Engineer: The target is the transcriptional repressor NsrR: MLSYTCKTAIKAVIYLATTPETGLKKSIGDIADHIGASGHTVSKMLQTLVKRGVINSTKGPSGGFYMSREQTLQPIMHIVDAIDGMGLFKECGLGLSQCSETHPCPIHEQYKKPRELLEKLFRENRVEDLRQPVNSGLAYLIG

The starting minibinder is: QDEELSSKQLTAAFLLYFVLAPDKDGEMAFLMFLQYLSENNFKGMSASSFRKEMKAIREKVKNQ

In silico complex, binder last:
């Protein structure tokens, strides 16, 4: 399952992607307030995303966090890999420590197909694609 | 407002609800609904129907 940090990172990335690339860069405080997270948690997570090339940062009074247009085209999987790694898709998806592809529990087979579909969706859907339901009000980042 | 969602709209919205699920039980419930969506080729739902289903899934998990 996705960690709290990973879910927070996806929310932050989608928020940054809904802001015009030529607009103001966002501070840690702006991001934390928008996605409903603590500044400390957001700061550490954002540094990881910058290090992994998911988003950018600049220093100074007009600095902050932002995304290039090219970065909005990256698959959602890149964020998951940057924060949680790929373990979610190699385990049963239930977080059972003894359940795996090589040692399946009774419910592993029930969730194998949906888990494979989820992985496909994470690989095929870009950050830009997830902007649309937020922009249309079909889904909300806080709620 | 009640037009059928495209496959791309449905997929993107589903992913957001999955990501925003508050806990593991919510994620698992949405994961099983993903199987249903796939069996229907990610179509056949209006925006209002989709929201209703997503809300129903979250409420069912809370009451367990």
């Amino acid at each position: 399952m996705l960690s709290y940090t990973c879910k927070t990172a996806i929310k932050a990335v989608i928020y940054l992607a809904t802001t015009p690339e030529t607009g103001l860069k966002k501070s840690i405080g702006d991001i934390a307030d928008h996605i409903g997270a603590s500044g400390h948690t957001v700061s550490k997570m954002l540094q990881t995303l910058v290090k992994r090339g998911v988003i950018n940062s600049t220093k100074g009074p007009s600095g902050g966090f932002y995304m290039s247009r090219e970065q909005t085209l990256q698959p959602i999987m890149h964020i998951v890999d940057a924060i949680d790694g790929m373990g979610l898709f190699k385990e049963c998806g239930l977080g059972l420590s003894q359940c795996s592809e090589t040692h399946p529990c009774p419910i592993h087979e029930q969730y194998k197909k949906p888990r494979e579909l989820l992985e496909k969706l994470f690989r095929e859907n870009r950050v830009e694609d997830l902007r649309q339901p937020v922009n249309s009000g079909l889904a909300y980042l806080i709620g | 407002q009640d037009e059928e969602l495209s496959s791309k709209q449905l997929t993107a919205a589903f992913l957001l609800y999955f990501v925003l699920a508050p806990d593991k039980d919510g994620e698992m419930a949405f994961l099983m609904f993903l199987q249903y969506l796939s069996e229907n080729n990610f179509k056949g739902m209006s925006a209002s129907s989709f929201r209703k289903e997503m809300k129903a899934i979250r409420e069912k998990v809370k009451n367990q």

Where does it sit?

Analyst: Its first two helices cover NsrR's N-terminal residues, including Lys7, and a largely hydrophobic stretch from Tyr111 to the C-terminus. All structures and binding effects here are computed predictions, not experimental findings. Three-letter names denote target residues, spelled-out names denote the binder's, and the parent is the best design so far.

Engineer: The first step changes alanine 13 to aspartate, aspartate 23 to arginine and methionine 32 to tyrosine. Alanine touches Pro133 and Leu138, aspartate grazes Lys7, and methionine meets Tyr111. Which direction does predicted binding move?

Analyst: Downward. Tyrosine hydrogen-bonds to Gln110, but aspartate 13 shifts to Val134 and neighboring contacts disappear. A charge probably suits that nonpolar patch poorly.

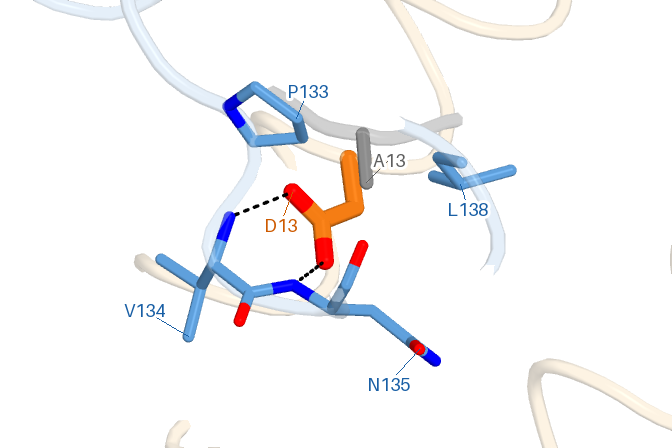
Alanine 13 to aspartate near Pro133, Val134 and Leu138, with the old side chain gray, the new orange and target residues blue. In every panel, a dashed line is a polar contact in that particular model; a bond that most other predictions lack is treated as absent in the text.

Engineer: Next come alanine 12 to leucine, leucine 16 to phenylalanine and phenylalanine 50 to proline. Alanine touches Pro133; leucine, Leu130, Pro133 and Ala139; phenylalanine, Leu138. What is the predicted consequence?

Analyst: Decline, and a steep one. The binder cannot be placed reliably. Larger residues may crowd Pro133, or proline may disrupt the binder's third helix.

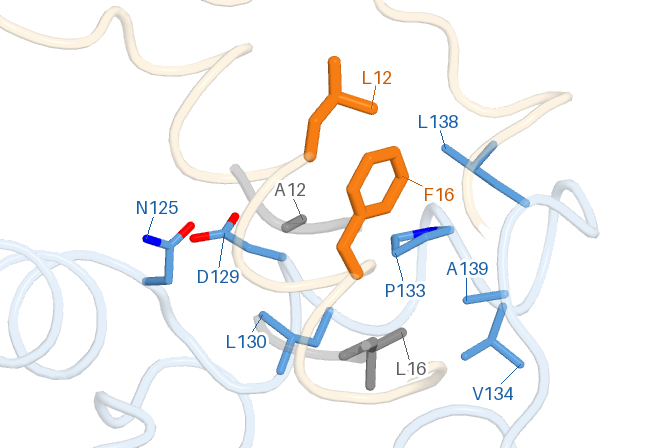
Leucine 16 to phenylalanine and alanine 12 to leucine, overlaid on the parent's pose near Leu130 and Pro133.

Engineer: Take phenylalanine 14 to leucine and phenylalanine 42 to methionine. The former touches Leu121, the latter nothing consistently. Is predicted binding unchanged?

Analyst: Yes, essentially. Neither replacement holds a contact, suggesting both positions are peripheral. The parent stays.

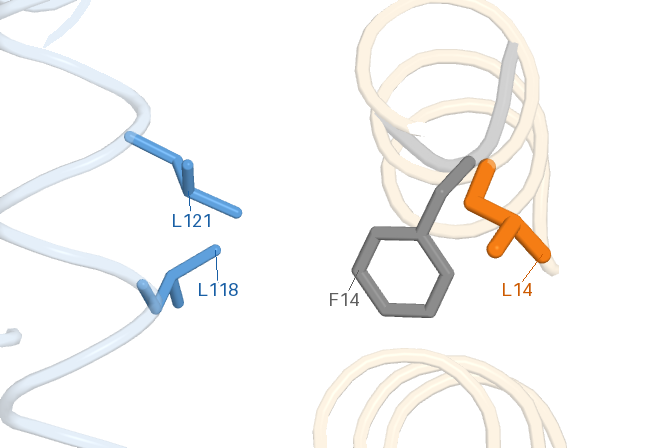
Phenylalanine 14 to leucine near Leu118 and Leu121.

Engineer: Consider leucine 16 to isoleucine and valine 19 to isoleucine. Leucine rests against Leu130, Pro133 and Ala139, valine against Lys7 and Ile10. Is this predicted to strengthen or weaken binding?

Analyst: To strengthen it, so both carry forward. Their partners are the same, leaving the gain unexplained, though a snugger fit is plausible.

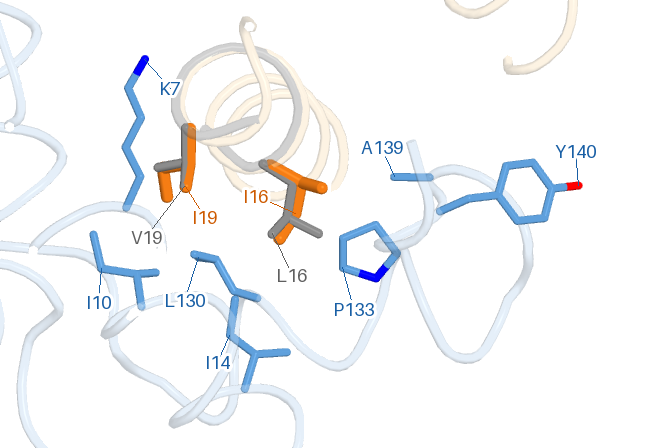
Leucine 16 to isoleucine and valine 19 to isoleucine near Lys7, Ile10, Leu130 and Pro133.

Engineer: Now leucine 20 to lysine, methionine 28 to arginine and serine 49 to glutamine. Leucine touches Lys11 and Leu141, methionine touches Leu94 and Tyr111, and serine has no regular partner. Would you expect a stronger or weaker binder?

Analyst: Stronger, and this becomes the parent. Lysine hydrogen-bonds to the backbone of Tyr140 and Gly143, arginine to that of Gly93 and Leu94; glutamine stays free. Long, positive side chains likely suit these exposed backbone oxygens.

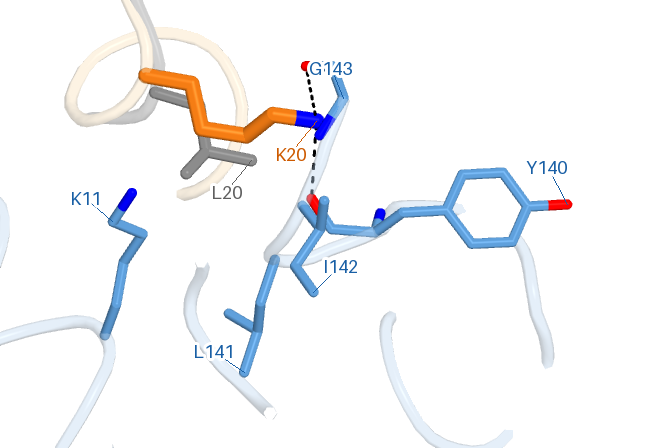
Leucine 20 to lysine near Lys11, Tyr140, Leu141 and Gly143.

Engineer: Then leucine 15 to isoleucine, phenylalanine 18 to arginine and leucine 31 to phenylalanine. Position 15 contacts Leu121, Phe122, Asn125 and Leu130; 18, Leu2, Leu118 and Phe122; 31, Tyr111, Pro114, Arg115 and Leu118. Which way does the prediction go?

Analyst: Sharply downward. Isoleucine keeps its partners, but arginine trades hydrophobic packing for a position near the similarly charged Lys7, and phenylalanine 31 reaches only Met1 and Pro114. Repulsion and lost packing probably combine.

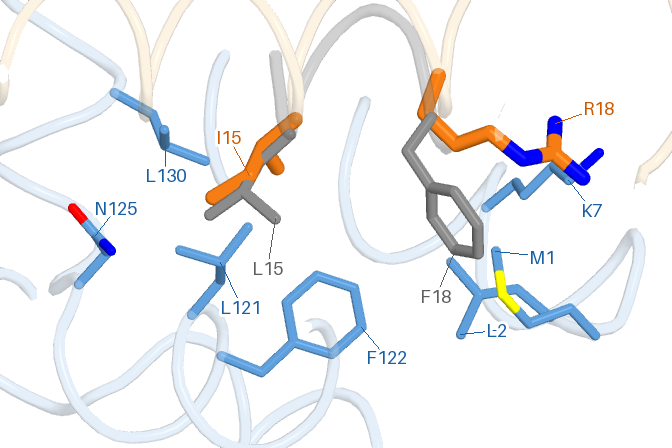
Leucine 15 to isoleucine and phenylalanine 18 to arginine near Leu2, Lys7 and Phe122.

Engineer: What about leucine 31 to asparagine, methionine 32 to phenylalanine and leucine 34 to methionine? Position 31 has those same partners, 32 meets Gln110 and Tyr111, and 34 meets Leu117, Leu118 and Leu121. A verdict on the predicted effect?

Analyst: Decline. Asparagine only skims Tyr111, phenylalanine loses contact, and methionine settles against Pro114 and Leu118. This leucine-rich surface appears less well covered.

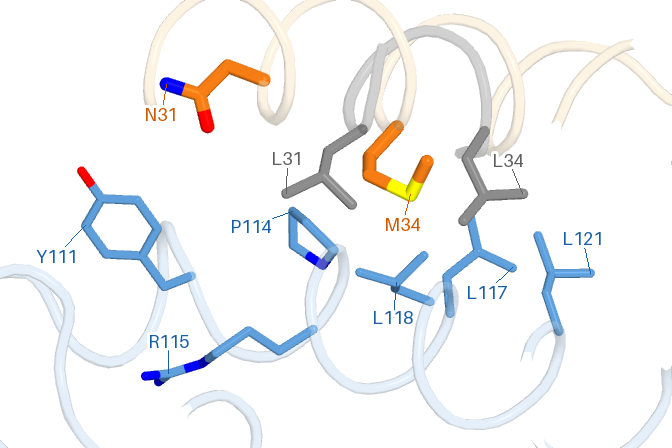
Leucine 34 to methionine and leucine 31 to asparagine near Tyr111, Pro114 and Leu118.

Engineer: Next are glutamine 9 to glutamate, alanine 13 to methionine and lysine 24 to glutamate. Glutamine brushes Leu138, alanine touches Pro133 and Leu138, and lysine touches Met1. Does predicted binding stay put?

Analyst: No, it goes up, and all three join the parent. Methionine lies against Leu138, while the glutamates hardly engage. Elsewhere, isoleucine 19 gains Lys7 and Lys11, and arginine 51 hydrogen-bonds to Leu138's backbone. These indirect changes may help, but no substitution can be singled out.

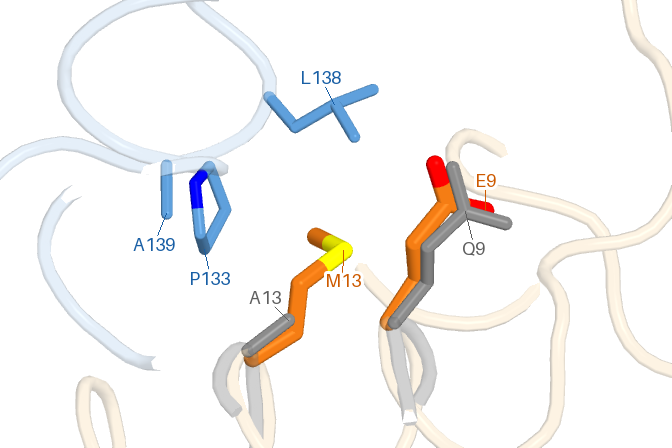
Alanine 13 to methionine and glutamine 9 to glutamate near Pro133, Leu138 and Ala139.

Engineer: Take leucine 5 to tyrosine and isoleucine 19 to tyrosine. Leucine grazes Leu138; isoleucine nestles against Lys7, Ile10 and Lys11. Is binding predicted to strengthen or weaken?

Analyst: To weaken greatly, with no dependable placement of the binder. The space at 19 may be too tight for a ring.

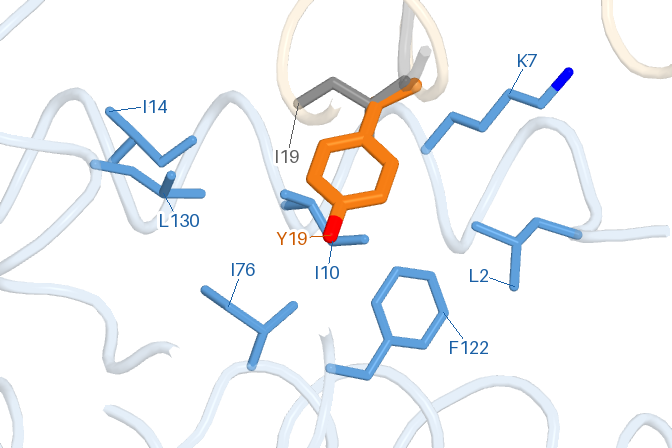
Isoleucine 19 to tyrosine near Lys7, Ile10 and Ile14.

Engineer: Suppose isoleucine 19 to leucine, glutamate 27 to valine and phenylalanine 42 to asparagine. Isoleucine sits as before, and phenylalanine skims Leu117. Glutamate touches Met1, hydrogen-bonds to Leu2's backbone and forms a salt bridge with Lys7. Would you expect stronger or weaker binding?

Analyst: Much weaker. Leucine loses Lys11, asparagine finds no partner, and valine keeps only Met1. Removing glutamate's polar anchoring is a likely cause.

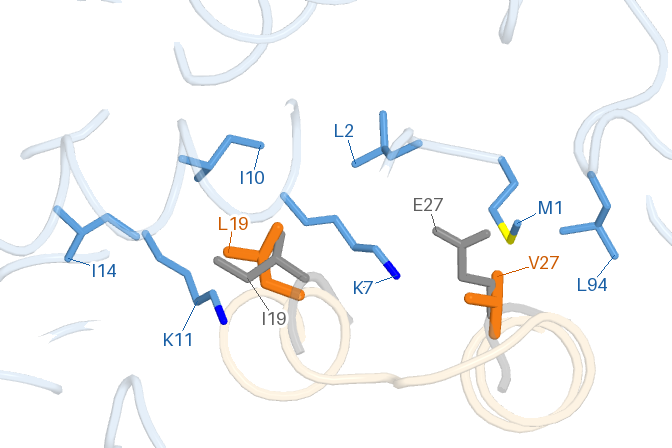
Isoleucine 19 to leucine and glutamate 27 to valine near Met1, Leu2, Lys7 and Ile10.

Engineer: Now glutamate 24 to valine and glutamate 27 to asparagine. The first brushes Met1; the second holds Met1, Leu2 and Lys7. Where does predicted binding move?

Analyst: Downward. Valine makes no lasting contact, and asparagine retains just Met1. A shorter, neutral amide apparently cannot replace the carboxylate.

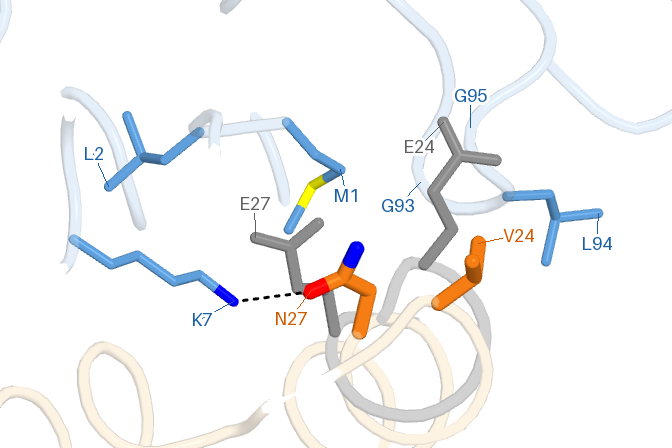
Glutamate 27 to asparagine and glutamate 24 to valine near Met1, Leu2 and Lys7.

Engineer: Then leucine 15 to phenylalanine, alanine 21 to arginine and arginine 58 to asparagine. Leucine contacts Leu121, Phe122, Asn125 and Leu130, alanine's backbone hydrogen-bonds to Lys7, and arginine bonds to Gly143's backbone. The predicted result?

Analyst: Decline. Position 21 keeps its bond, but 58 loses its own. Phenylalanine exchanges Asn125 for Ile76, while isoleucine 16 loses Leu130, perhaps through crowding.

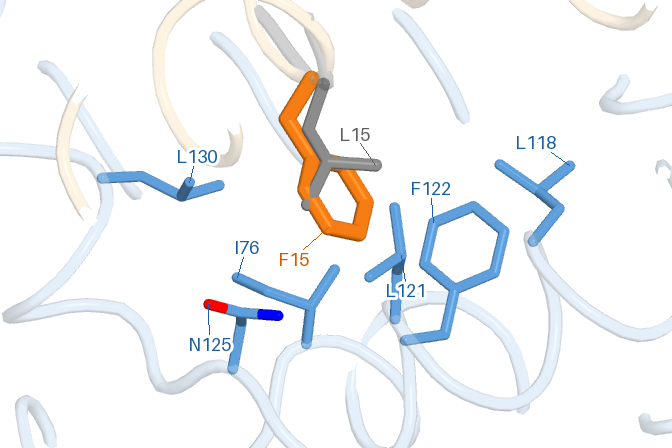
Leucine 15 to phenylalanine near Ile76, Leu121, Phe122 and Leu130.

Engineer: Consider lysine 20 to arginine, methionine 32 to leucine and glutamine 35 to lysine. Lysine bonds to Tyr140 and Gly143 and touches Leu141 and Ile142. Methionine meets Gln110 and Tyr111, glutamine Pro114. Is predicted binding unchanged?

Analyst: No, it goes down. Arginine keeps the hydrogen bonds but loses Ile142, leucine keeps its partners, and lysine 35 loosens from Pro114. These modest changes do not clearly explain the drop.

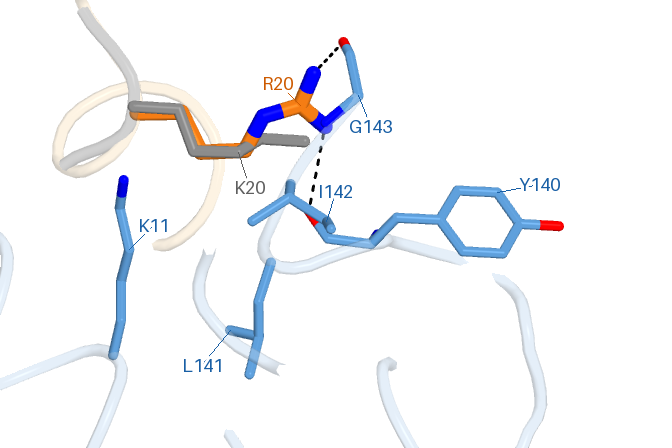
Lysine 20 to arginine near Tyr140, Leu141, Ile142 and Gly143.

Engineer: Next, leucine 5 to valine and glutamate 27 to lysine. Leucine grazes Leu138, and glutamate grips Met1, Leu2 and Lys7. Is this predicted to strengthen or weaken binding?

Analyst: To weaken it greatly. Valine rests against Leu138, but the new lysine loses the Leu2 bond and sits near Lys7, probably turning attraction into repulsion.

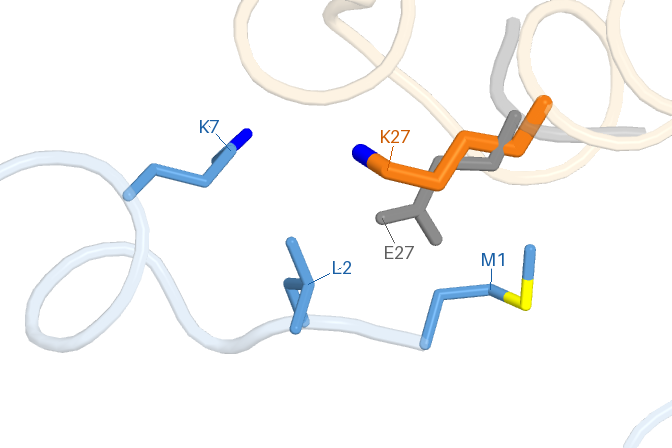
Glutamate 27 to lysine near Met1, Leu2 and Lys7.

Engineer: What about glutamate 27 to tryptophan, arginine 28 to methionine and serine 38 to methionine? Glutamate has that same grip, arginine lies against Tyr111, and serine brushes Leu117. Would you expect a stronger or weaker binder?

Analyst: Far weaker. Tryptophan moves to Leu94 and Leu96, methionine 28 keeps Tyr111, and methionine 38 reaches Lys113, Pro114 and Leu117. The added packing seemingly cannot repay the lost salt bridge and hydrogen bond.

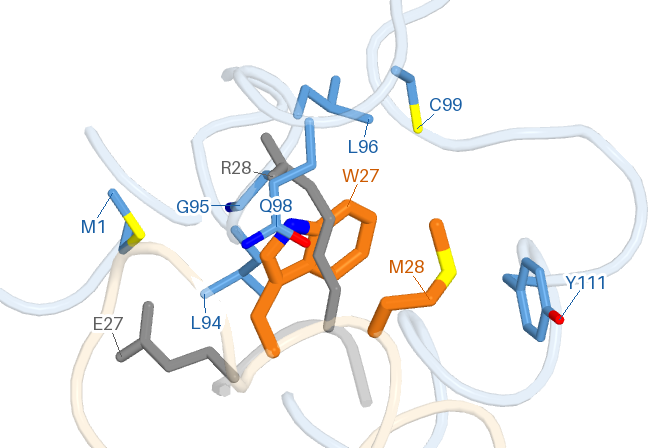
Glutamate 27 to tryptophan and arginine 28 to methionine near Met1, Leu94, Leu96 and Tyr111.

Engineer: Take lysine 20 to leucine and proline 22 to tryptophan. Lysine holds the tail from Tyr140 to Gly143, and proline skims Lys7. Which direction does predicted binding take?

Analyst: Steeply downward. Leucine returns to Lys11 and Leu141 without hydrogen bonds, and tryptophan finds no stable partner. Losing those bonds probably matters, though replacing proline may also unsettle the binder's loop.

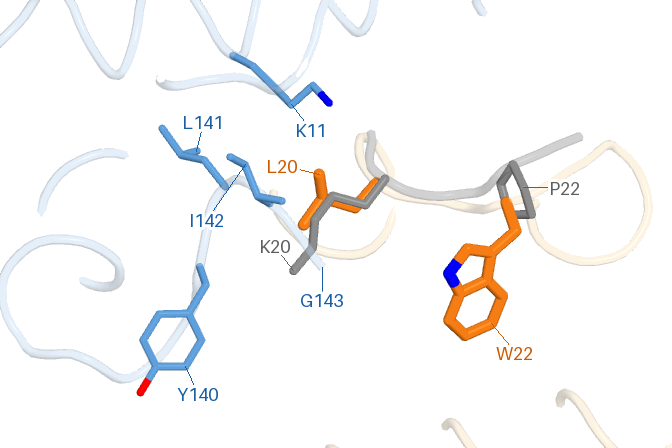
Lysine 20 to leucine near Lys11, Tyr140, Leu141 and Gly143.

Engineer: Which design comes out best?

Analyst: The parent from step eight, which includes the substitutions from steps four and five and is predicted to bind far better than the start: QDEELSSKELTAMFLIYFIKAPDEDGERAFLMFLQYLSENNFKGMSASQFRKEMKAIREKVKNQ

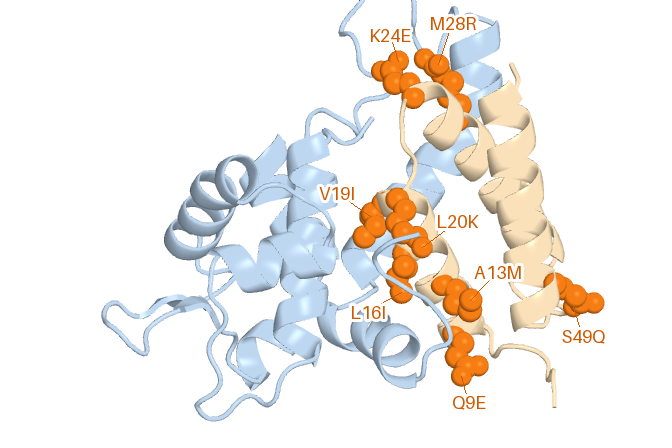
The final complex, target pale blue and binder pale orange, with side chains that differ from the start as orange spheres.

Engineer: What does NsrR want from a binder?

Analyst: The predictions favor a hydrophobic center: leucines 15, 31 and 34 and phenylalanine 18 over Leu118, Leu121 and Phe122, with isoleucine 16 at Leu130 and Pro133 and isoleucine 19 at Ile10. Around it they favor glutamate 27 pairing with Lys7 and Leu2's backbone, and lysine 20 and arginine 58 bonding to the C-terminal backbone.

They disfavor rings at 15, 16, 19 and 31, aspartate at 13, asparagine at 31, and positive charge at 18 or 27, beside Lys7. Every step replacing glutamate 27 fares worse, making it the best-supported residue to keep, although substitutions always come in groups, so each individual role remains an inference.